A glycine in the loop just past a helix marked the centre of the site on the target, UPF0235 protein KBB85_02635 from the Patescibacteria group. The binder was a 124-residue nanobody, numbered sequentially rather than by an antibody scheme. All structures and effects on binding were computed, not measured.

Target sequence: MYHLSVVVVPNASKTEIVGWQEGALKIRLAAPPVDGKANEELCHFLAKTLGIAPSLVEIEKGMAGKKKRVSLPMSEEDVKNGLGV

Starting binder: QVQLQESGGGLVQTGGSLRLSCKASGRTLDIFFMAWSRQAPGKQREFVASIKSSSGKTYYSGSVKGRFTVSRDNAKETVYLQMNDLKPEDSAVYYCAARRKLSGLISGGPPYYWGRGTQVTVSS

The two are predicted to dock like this:
Amino acid sequence: MYHLSVVVVPNASKTEIVGWQEGALKIRLAAPPVDGKANEELCHFLAKTLGIAPSLVEIEKGMAGKKKRVSLPMSEEDVKNGLGV
Amino acid sequence: QVQLQESGGGLVQTGGSLRLSCKASGRTLDIFFMAWSRQAPGKQREFVASIKSSSGKTYYSGSVKGRFTVSRDNAKETVYLQMNDLKPEDSAVYYCAARRKLSGLISGGPPYYWGRGTQVTVSS
Repeated sequence: MYHLSVVVVPNASKTEIVGWQEGALKIRLAAPPVDGKANEELCHFLAKTLGIAPSLVEIEKGMAGKKKRVSLPMSEEDVKNGLGV
Repeated sequence: QVQLQESGGGLVQTGGSLRLSCKASGRTLDIFFMAWSRQAPGKQREFVASIKSSSGKTYYSGSVKGRFTVSRDNAKETVYLQMNDLKPEDSAVYYCAARRKLSGLISGGPPYYWGRGTQVTVSS
């Protein structure tokens, strides 16, 4: 199980990885800034990008603001290779 | 730039087995993973299984875990899906997919390549 720290920027025109910011991966999301919709878009994007079922992407509940912690049933190596980081 | 060709689909009885193959050609050195998805009539395409090129690790959807096995023959750039204990709900068009490694660009990720699909029909 690998844990990925993510900073999301909602209301983007397309979902994309921006880069690293102080140990967290910055991701623009093509979704409104409502947590349910932003979380769904993040989950779908990561699952598609990494080639796993969306149900295997778990976003830690209760995290405030735009900072998210994502649990992935993949090695750190596979996650970083898949995300280009 | 990557071409995918599936084969091995067909009609099989409940409890039977099939082995699907997907041959990749073109620029295959840059592939991050190859995967199987499926789509039944009236349903959305769903992830079935994947194999990562670098680590060789495999991942499965919950509905097929323990019954399906994805594997790879690196010498022929072919990925297989061994499907055992088939059920009527496994009936679908099965698609091979591949995603290339990122090259420093992250907008939507690099292209996701799809094969034409192969029909699997499981009779009761």

In the starting model, binder Phe33, Phe47, Ser50 and Lys52 surrounded that glycine, target Gly51, while CDR3 reached across to target Thr15 and Ile17. Each step mutated the running best, initially this design.

## Step 1

Phe33 to Gln and Ile106 to Phe: predicted binding deteriorated sharply versus the running best. Phe33 in CDR1 had rested on target Leu50 and Gly51, and Ile106 in CDR3 on target Ile17. The variant could not be placed reliably, so either the polar glutamine or the bulkier phenylalanine may have been responsible.

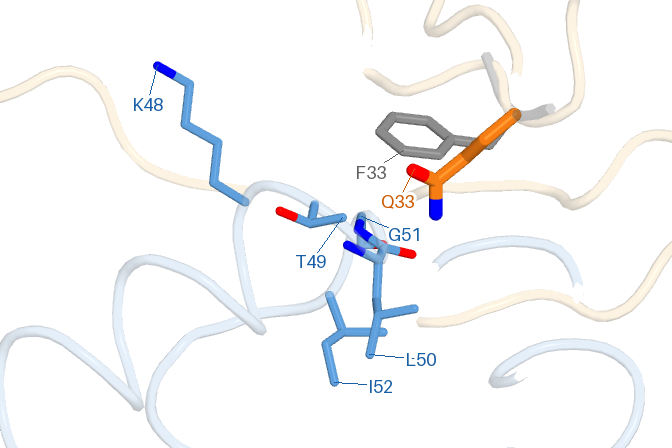
Phe33 to Gln overlaid on the earlier pose near target Leu50 and Gly51, with the old side chain gray, the new one orange and target residues blue. Each close-up shows one of several predicted models, with close polar atoms joined by dashes; the discussion ignores those that don't recur across predictions.

## Step 2

Leu102 to Tyr, Ser107 to Gly and Gly108 to Phe in CDR3: likely on par with the running best. Tyr102 kept target Leu83 and exchanged Gly84 for Ile17, Phe45 and Thr49. Phe108 lay against target Lys14 but lost the backbone hydrogen bond to Thr15, while Gly107 formed one with Ile17. Gains and losses apparently cancelled, and the mutations were not kept.

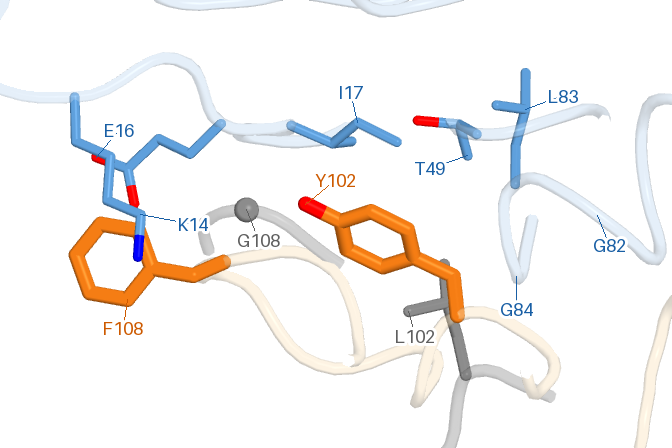
Leu102 to Tyr and Gly108 to Phe near target Lys14, Ile17 and Leu83.

## Step 3

Bearing Ser54 to Met and Tyr59 to Trp in CDR2, the binder was predicted to bind far less strongly. Ser54 had only grazed target Asn81, whereas Tyr59 had covered target Ile52 and Met74. Both replacements added bulk, but no dependable pose emerged to show whether either crowded the interface.

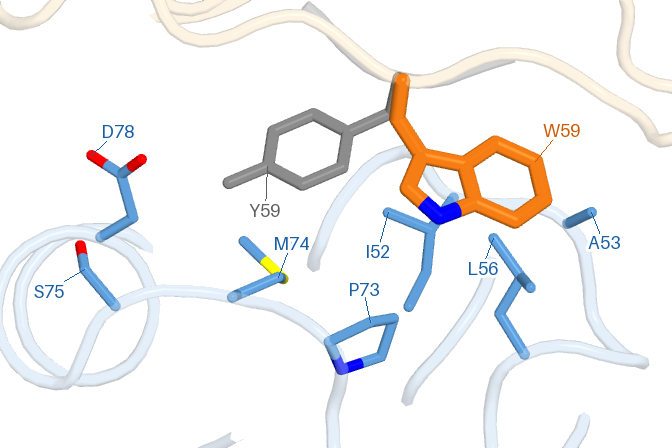
Tyr59 to Trp overlaid on the earlier pose near target Ile52 and Met74.

## Step 4

Phe33 to Leu, Leu102 to Trp and Ser107 to Phe: modelled binding fell far below the running best, leaving the pose uncertain. Leucine preserved hydrophobicity but removed the flat ring from target Leu50 and Gly51. The new CDR3 rings, at positions facing target Leu83 and Glu16, could also have contributed.

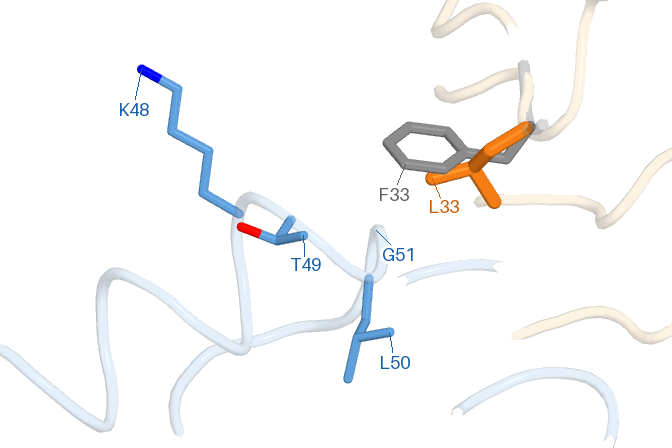
Phe33 to Leu overlaid on the earlier pose near target Leu50 and Gly51.

## Step 5

Phe33 to Tyr, Ile106 to Leu and Tyr112 to His: likely a much poorer binder than the running best. The original residues had contacted target Leu50 and Gly51, Ile17, and Lys48, respectively. Although the mutations were conservative, no credible complex was obtained, and the cause remained unresolved.

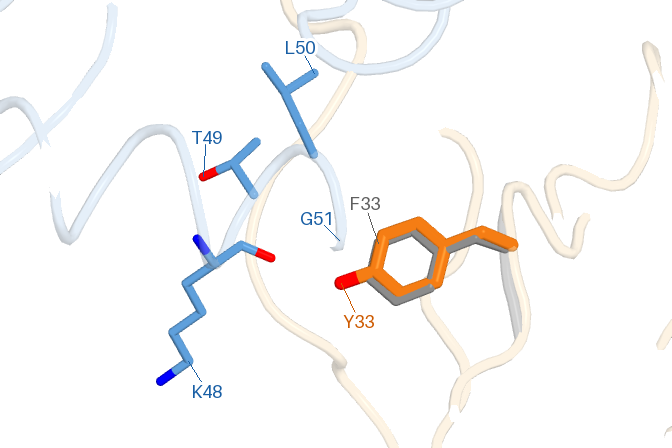
Phe33 to Tyr overlaid on the earlier pose near target Leu50 and Gly51.

## Step 6

With Ile106 to Val and Gly108 to Pro, the binder was expected to bind much more weakly, and its position was undetermined. Valine offered less surface to target Ile17. Proline, lacking an amide hydrogen and restricting the backbone, may have disrupted the pairing of Gly108 with target Thr15.

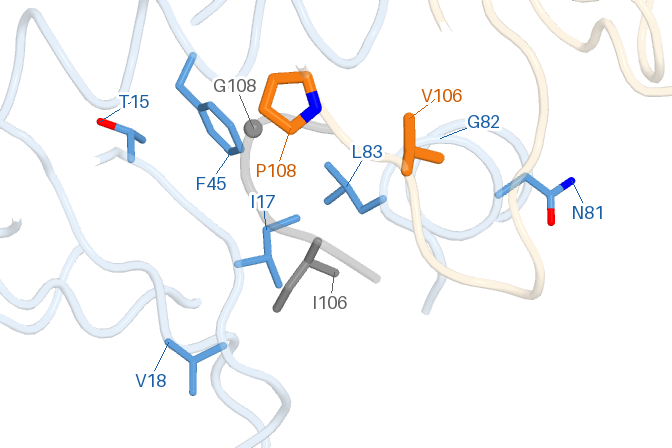
Ile106 to Val and Gly108 to Pro overlaid on the earlier pose near target Thr15 and Ile17.

## Step 7

Ser55 to Asn and Leu105 to Pro: predicted binding improved greatly, giving a new running best. Asn55 in CDR2 kept the serine's hydrogen bond to target Asp78. Leu105 had made no stable contact, whereas Pro105 brushed target Ile17, Leu83 and Gly84. Binder Ile106 and Pro110 both gained packing on target Thr49, suggesting that proline settled CDR3, although its effect was not isolated.

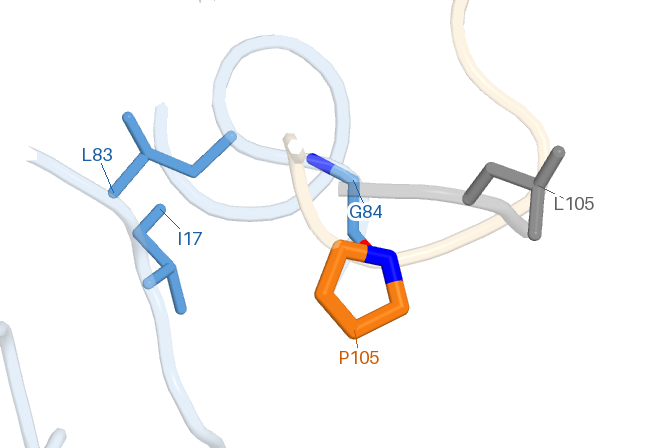
Leu105 to Pro near target Ile17, Leu83 and Gly84, with the old binder overlaid on the new pose.

## Step 8

Lys52 to Ile, Asn55 to Ser and Ser103 to Lys: likely a better binder than the running best, which it replaced. Binder Ile52 gave up the lysine's hydrogen bonds to the target Leu50 and Gly51 backbone for light contact with Leu50, Met74 and Asp78. Ser55 still bonded to target Asp78, and position 103 remained without lasting contact. New packing elsewhere, including binder Tyr59 on target Leu56, may have helped, but the step 7 contacts with Thr49 were lost.

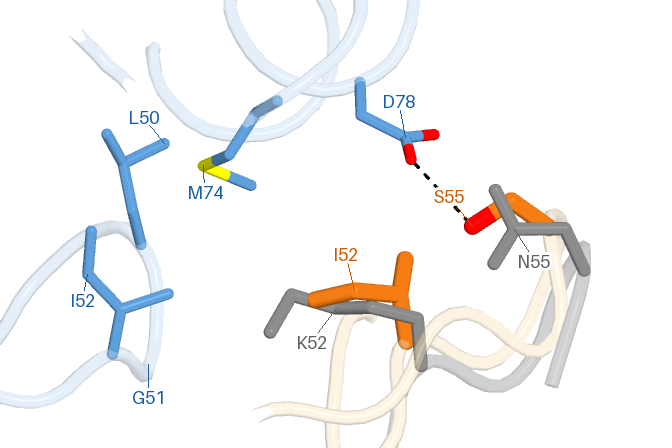
Lys52 to Ile and Asn55 to Ser near target Leu50, Met74 and Asp78.

## Step 9

Bearing Ser55 to Asn and Gly109 to Pro, the binder was predicted to bind more strongly and became the running best. Asn55 maintained the bond to target Asp78, which binder Ile52 now also packed against, while the packing gained in step 8 disappeared. Position 109 made no persistent contact before or after. However, Pro105 settled onto target Ile17 and Ile106 paired with its backbone, consistent with proline stiffening the loop in a useful shape.

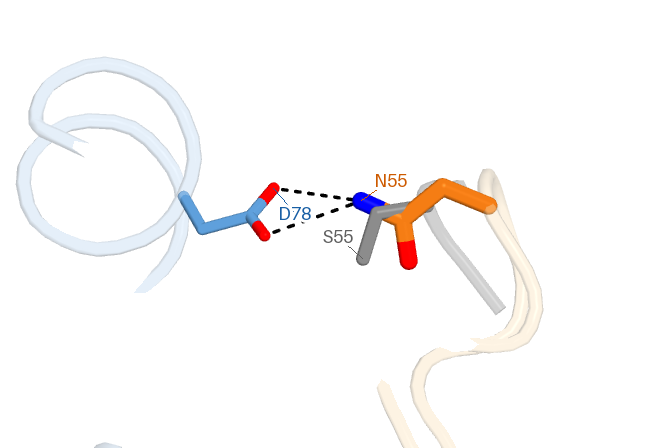
Ser55 to Asn beside target Asp78.

## Step 10

Ile52 to Glu and Pro110 to Ala: computed binding deteriorated steeply versus the running best, with no trustworthy pose. Glutamate placed a negative charge where isoleucine had met target Asp78, plausibly causing repulsion. Alanine also removed a ring that had rested on target Lys48 and Thr49.

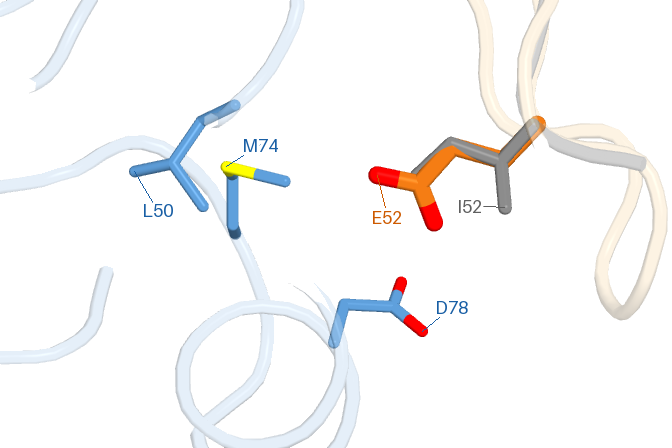
Ile52 to Glu overlaid on the earlier pose near target Met74 and Asp78.

## Step 11

Gly104 to Glu and Ser107 to Tyr: likely a poorer binder than the running best. Glu104 stayed marginal, beside target Gly84. Ser107 had hydrogen-bonded to target Lys14 and Glu16, whereas tyrosine only leaned on Lys14. Binder Ile106 also lost its backbone bond to target Ile17, suggesting that the loop had loosened.

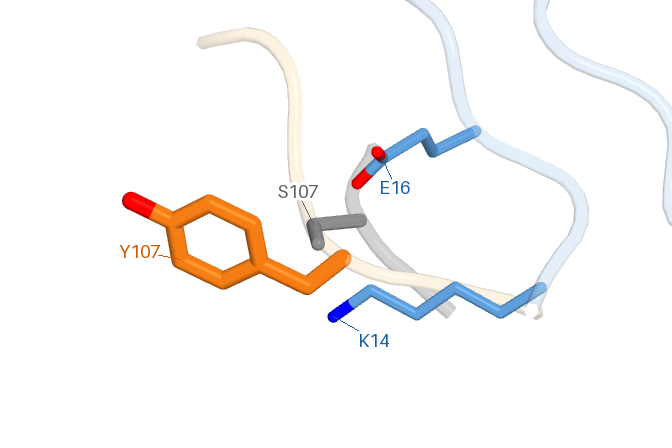
Ser107 to Tyr near target Lys14 and Glu16.

## Step 12

With Asn55 to Arg and Ser107 to Asn, the binder was expected to bind less strongly. Arg55 traded the hydrogen bond to target Asp78 for a salt bridge with Glu77. Asn107, though polar, reproduced neither of the serine's bonds to target Lys14 and Glu16, a loss that the salt bridge apparently did not offset.

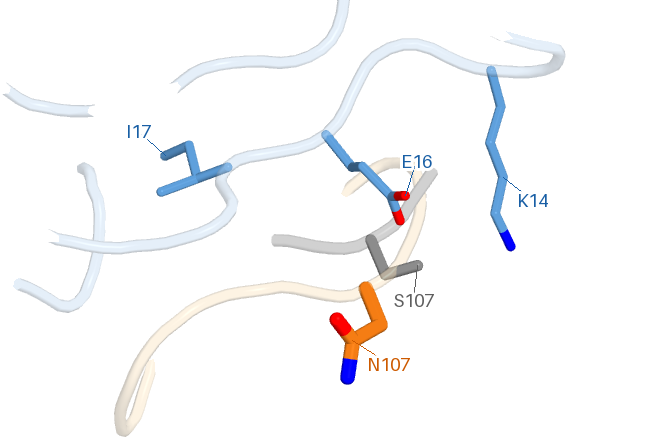
Ser107 to Asn near target Lys14 and Glu16.

## Step 13

Ser50 to Gln and Gly108 to Ser: predicted binding fell well below the running best. Gln50 in CDR2 kept the bond to the target Gly51 backbone and added one to Leu50. Ser108, however, lost the backbone bond to target Thr15, and neighbouring Ser107 lost both its bonds. This loss of CDR3 anchoring may have outweighed the added contact.

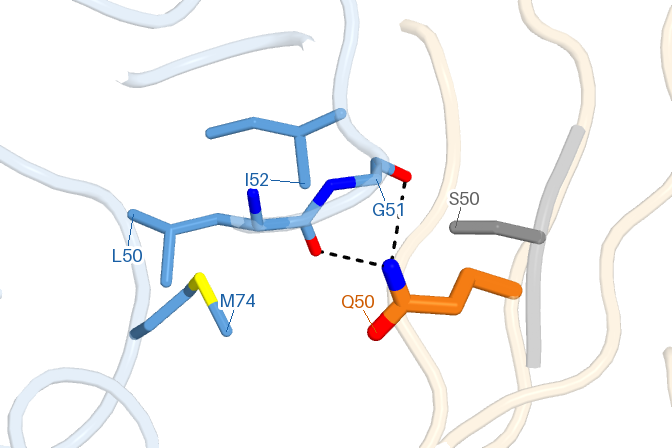
Ser50 to Gln near target Leu50 and Gly51.

## Step 14

Pro105 to Arg and Ser107 to Asn: likely a weaker binder than the running best. Arg105 replaced packing on target Ile17 with a hydrogen bond to its backbone. Asn107 again only skimmed target Lys14 and Glu16. The repetition suggested that serine's short reach suited this spot, although neither asparagine variant isolated the mutation.

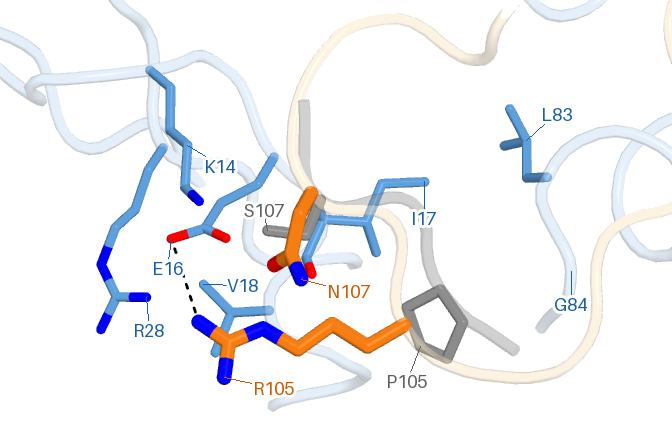
Pro105 to Arg and Ser107 to Asn near target Lys14, Glu16 and Ile17.

## Step 15

Bearing Phe32 to Tyr and Arg99 to Asn, the binder was predicted to bind far less strongly. Tyr32 in CDR1 gained a bond to the target Asp78 backbone and kept packing on Gly82, but not Asn81. Arg99 in CDR3 had bridged the backbones of target Thr49 and Gly82, whereas the shorter asparagine reached only Thr49. Binder Tyr59 also lost its hold on target Pro73.

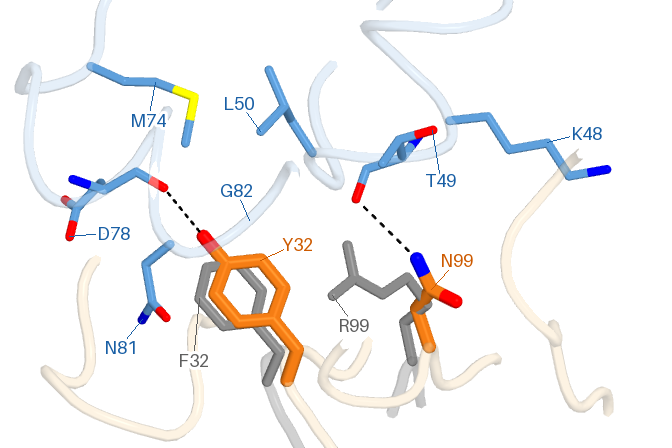
Phe32 to Tyr and Arg99 to Asn near target Thr49, Asp78 and Gly82.

## Step 16

Phe32 to Met and Phe33 to Trp: modelled binding deteriorated sharply versus the running best, and the complex was not reliably defined. Methionine removed the ring from target Asn81 and Gly82, while tryptophan enlarged the one over Leu50 and Gly51. Either may have spoiled the fit against these glycines, whose exposed backbone can suit a flat ring.

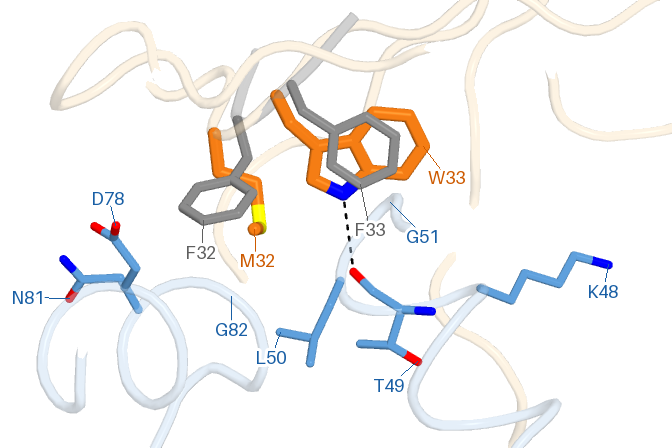
Phe32 to Met and Phe33 to Trp overlaid on the earlier pose near target Leu50, Gly51, Asn81 and Gly82.

## What the predictions favored

The step 9 design was the overall best, with a confidently modelled interface and far better predicted binding than the start. It carried Lys52 to Ile, Ser55 to Asn, Ser103 to Lys, Leu105 to Pro and Gly109 to Pro.

Final binder: QVQLQESGGGLVQTGGSLRLSCKASGRTLDIFFMAWSRQAPGKQREFVASIISSNGKTYYSGSVKGRFTVSRDNAKETVYLQMNDLKPEDSAVYYCAARRKLKGPISGPPPYYWGRGTQVTVSS

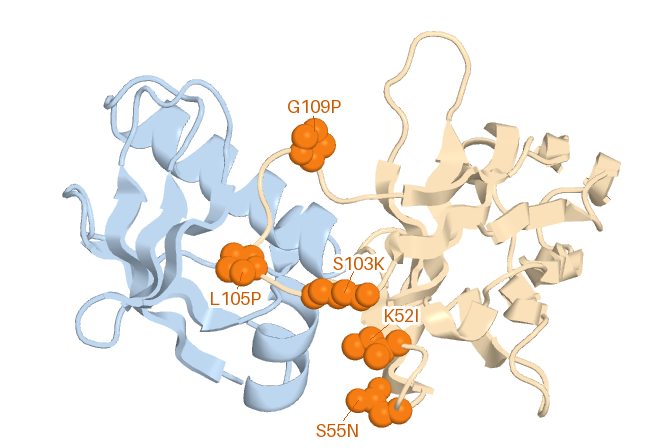
The final complex, with the target pale blue, the binder pale orange and side chains that differ from the start as orange spheres.

Because mutations came in groups, individual preferences remained inferences. The predictions favored binder Phe32 and Phe33 over target Gly82 and Gly51, with the long Arg99 bridging the target Thr49 and Gly82 backbones. Binder Phe47 and Tyr59 provided aromatic cover for target Ile52, and the small Ser50 bonded to target Gly51. Beside target Asp78, the models preferred uncharged residues: isoleucine at binder position 52 and a short hydrogen-bond donor at 55.

In CDR3, they favored prolines at 105 and 109, nonpolar Leu102, Ile106 and Pro110 against target Leu83, Phe45 and Thr49, and Tyr112 on target Lys48. Binder Ile106, Ser107 and Gly108 supplied hydrogen bonds along target Lys14 to Ile17. The predictions argued against replacing Phe33, shortening Arg99, placing an acid near target Asp78, or enlarging Ser107 at the expense of its hydrogen bonds.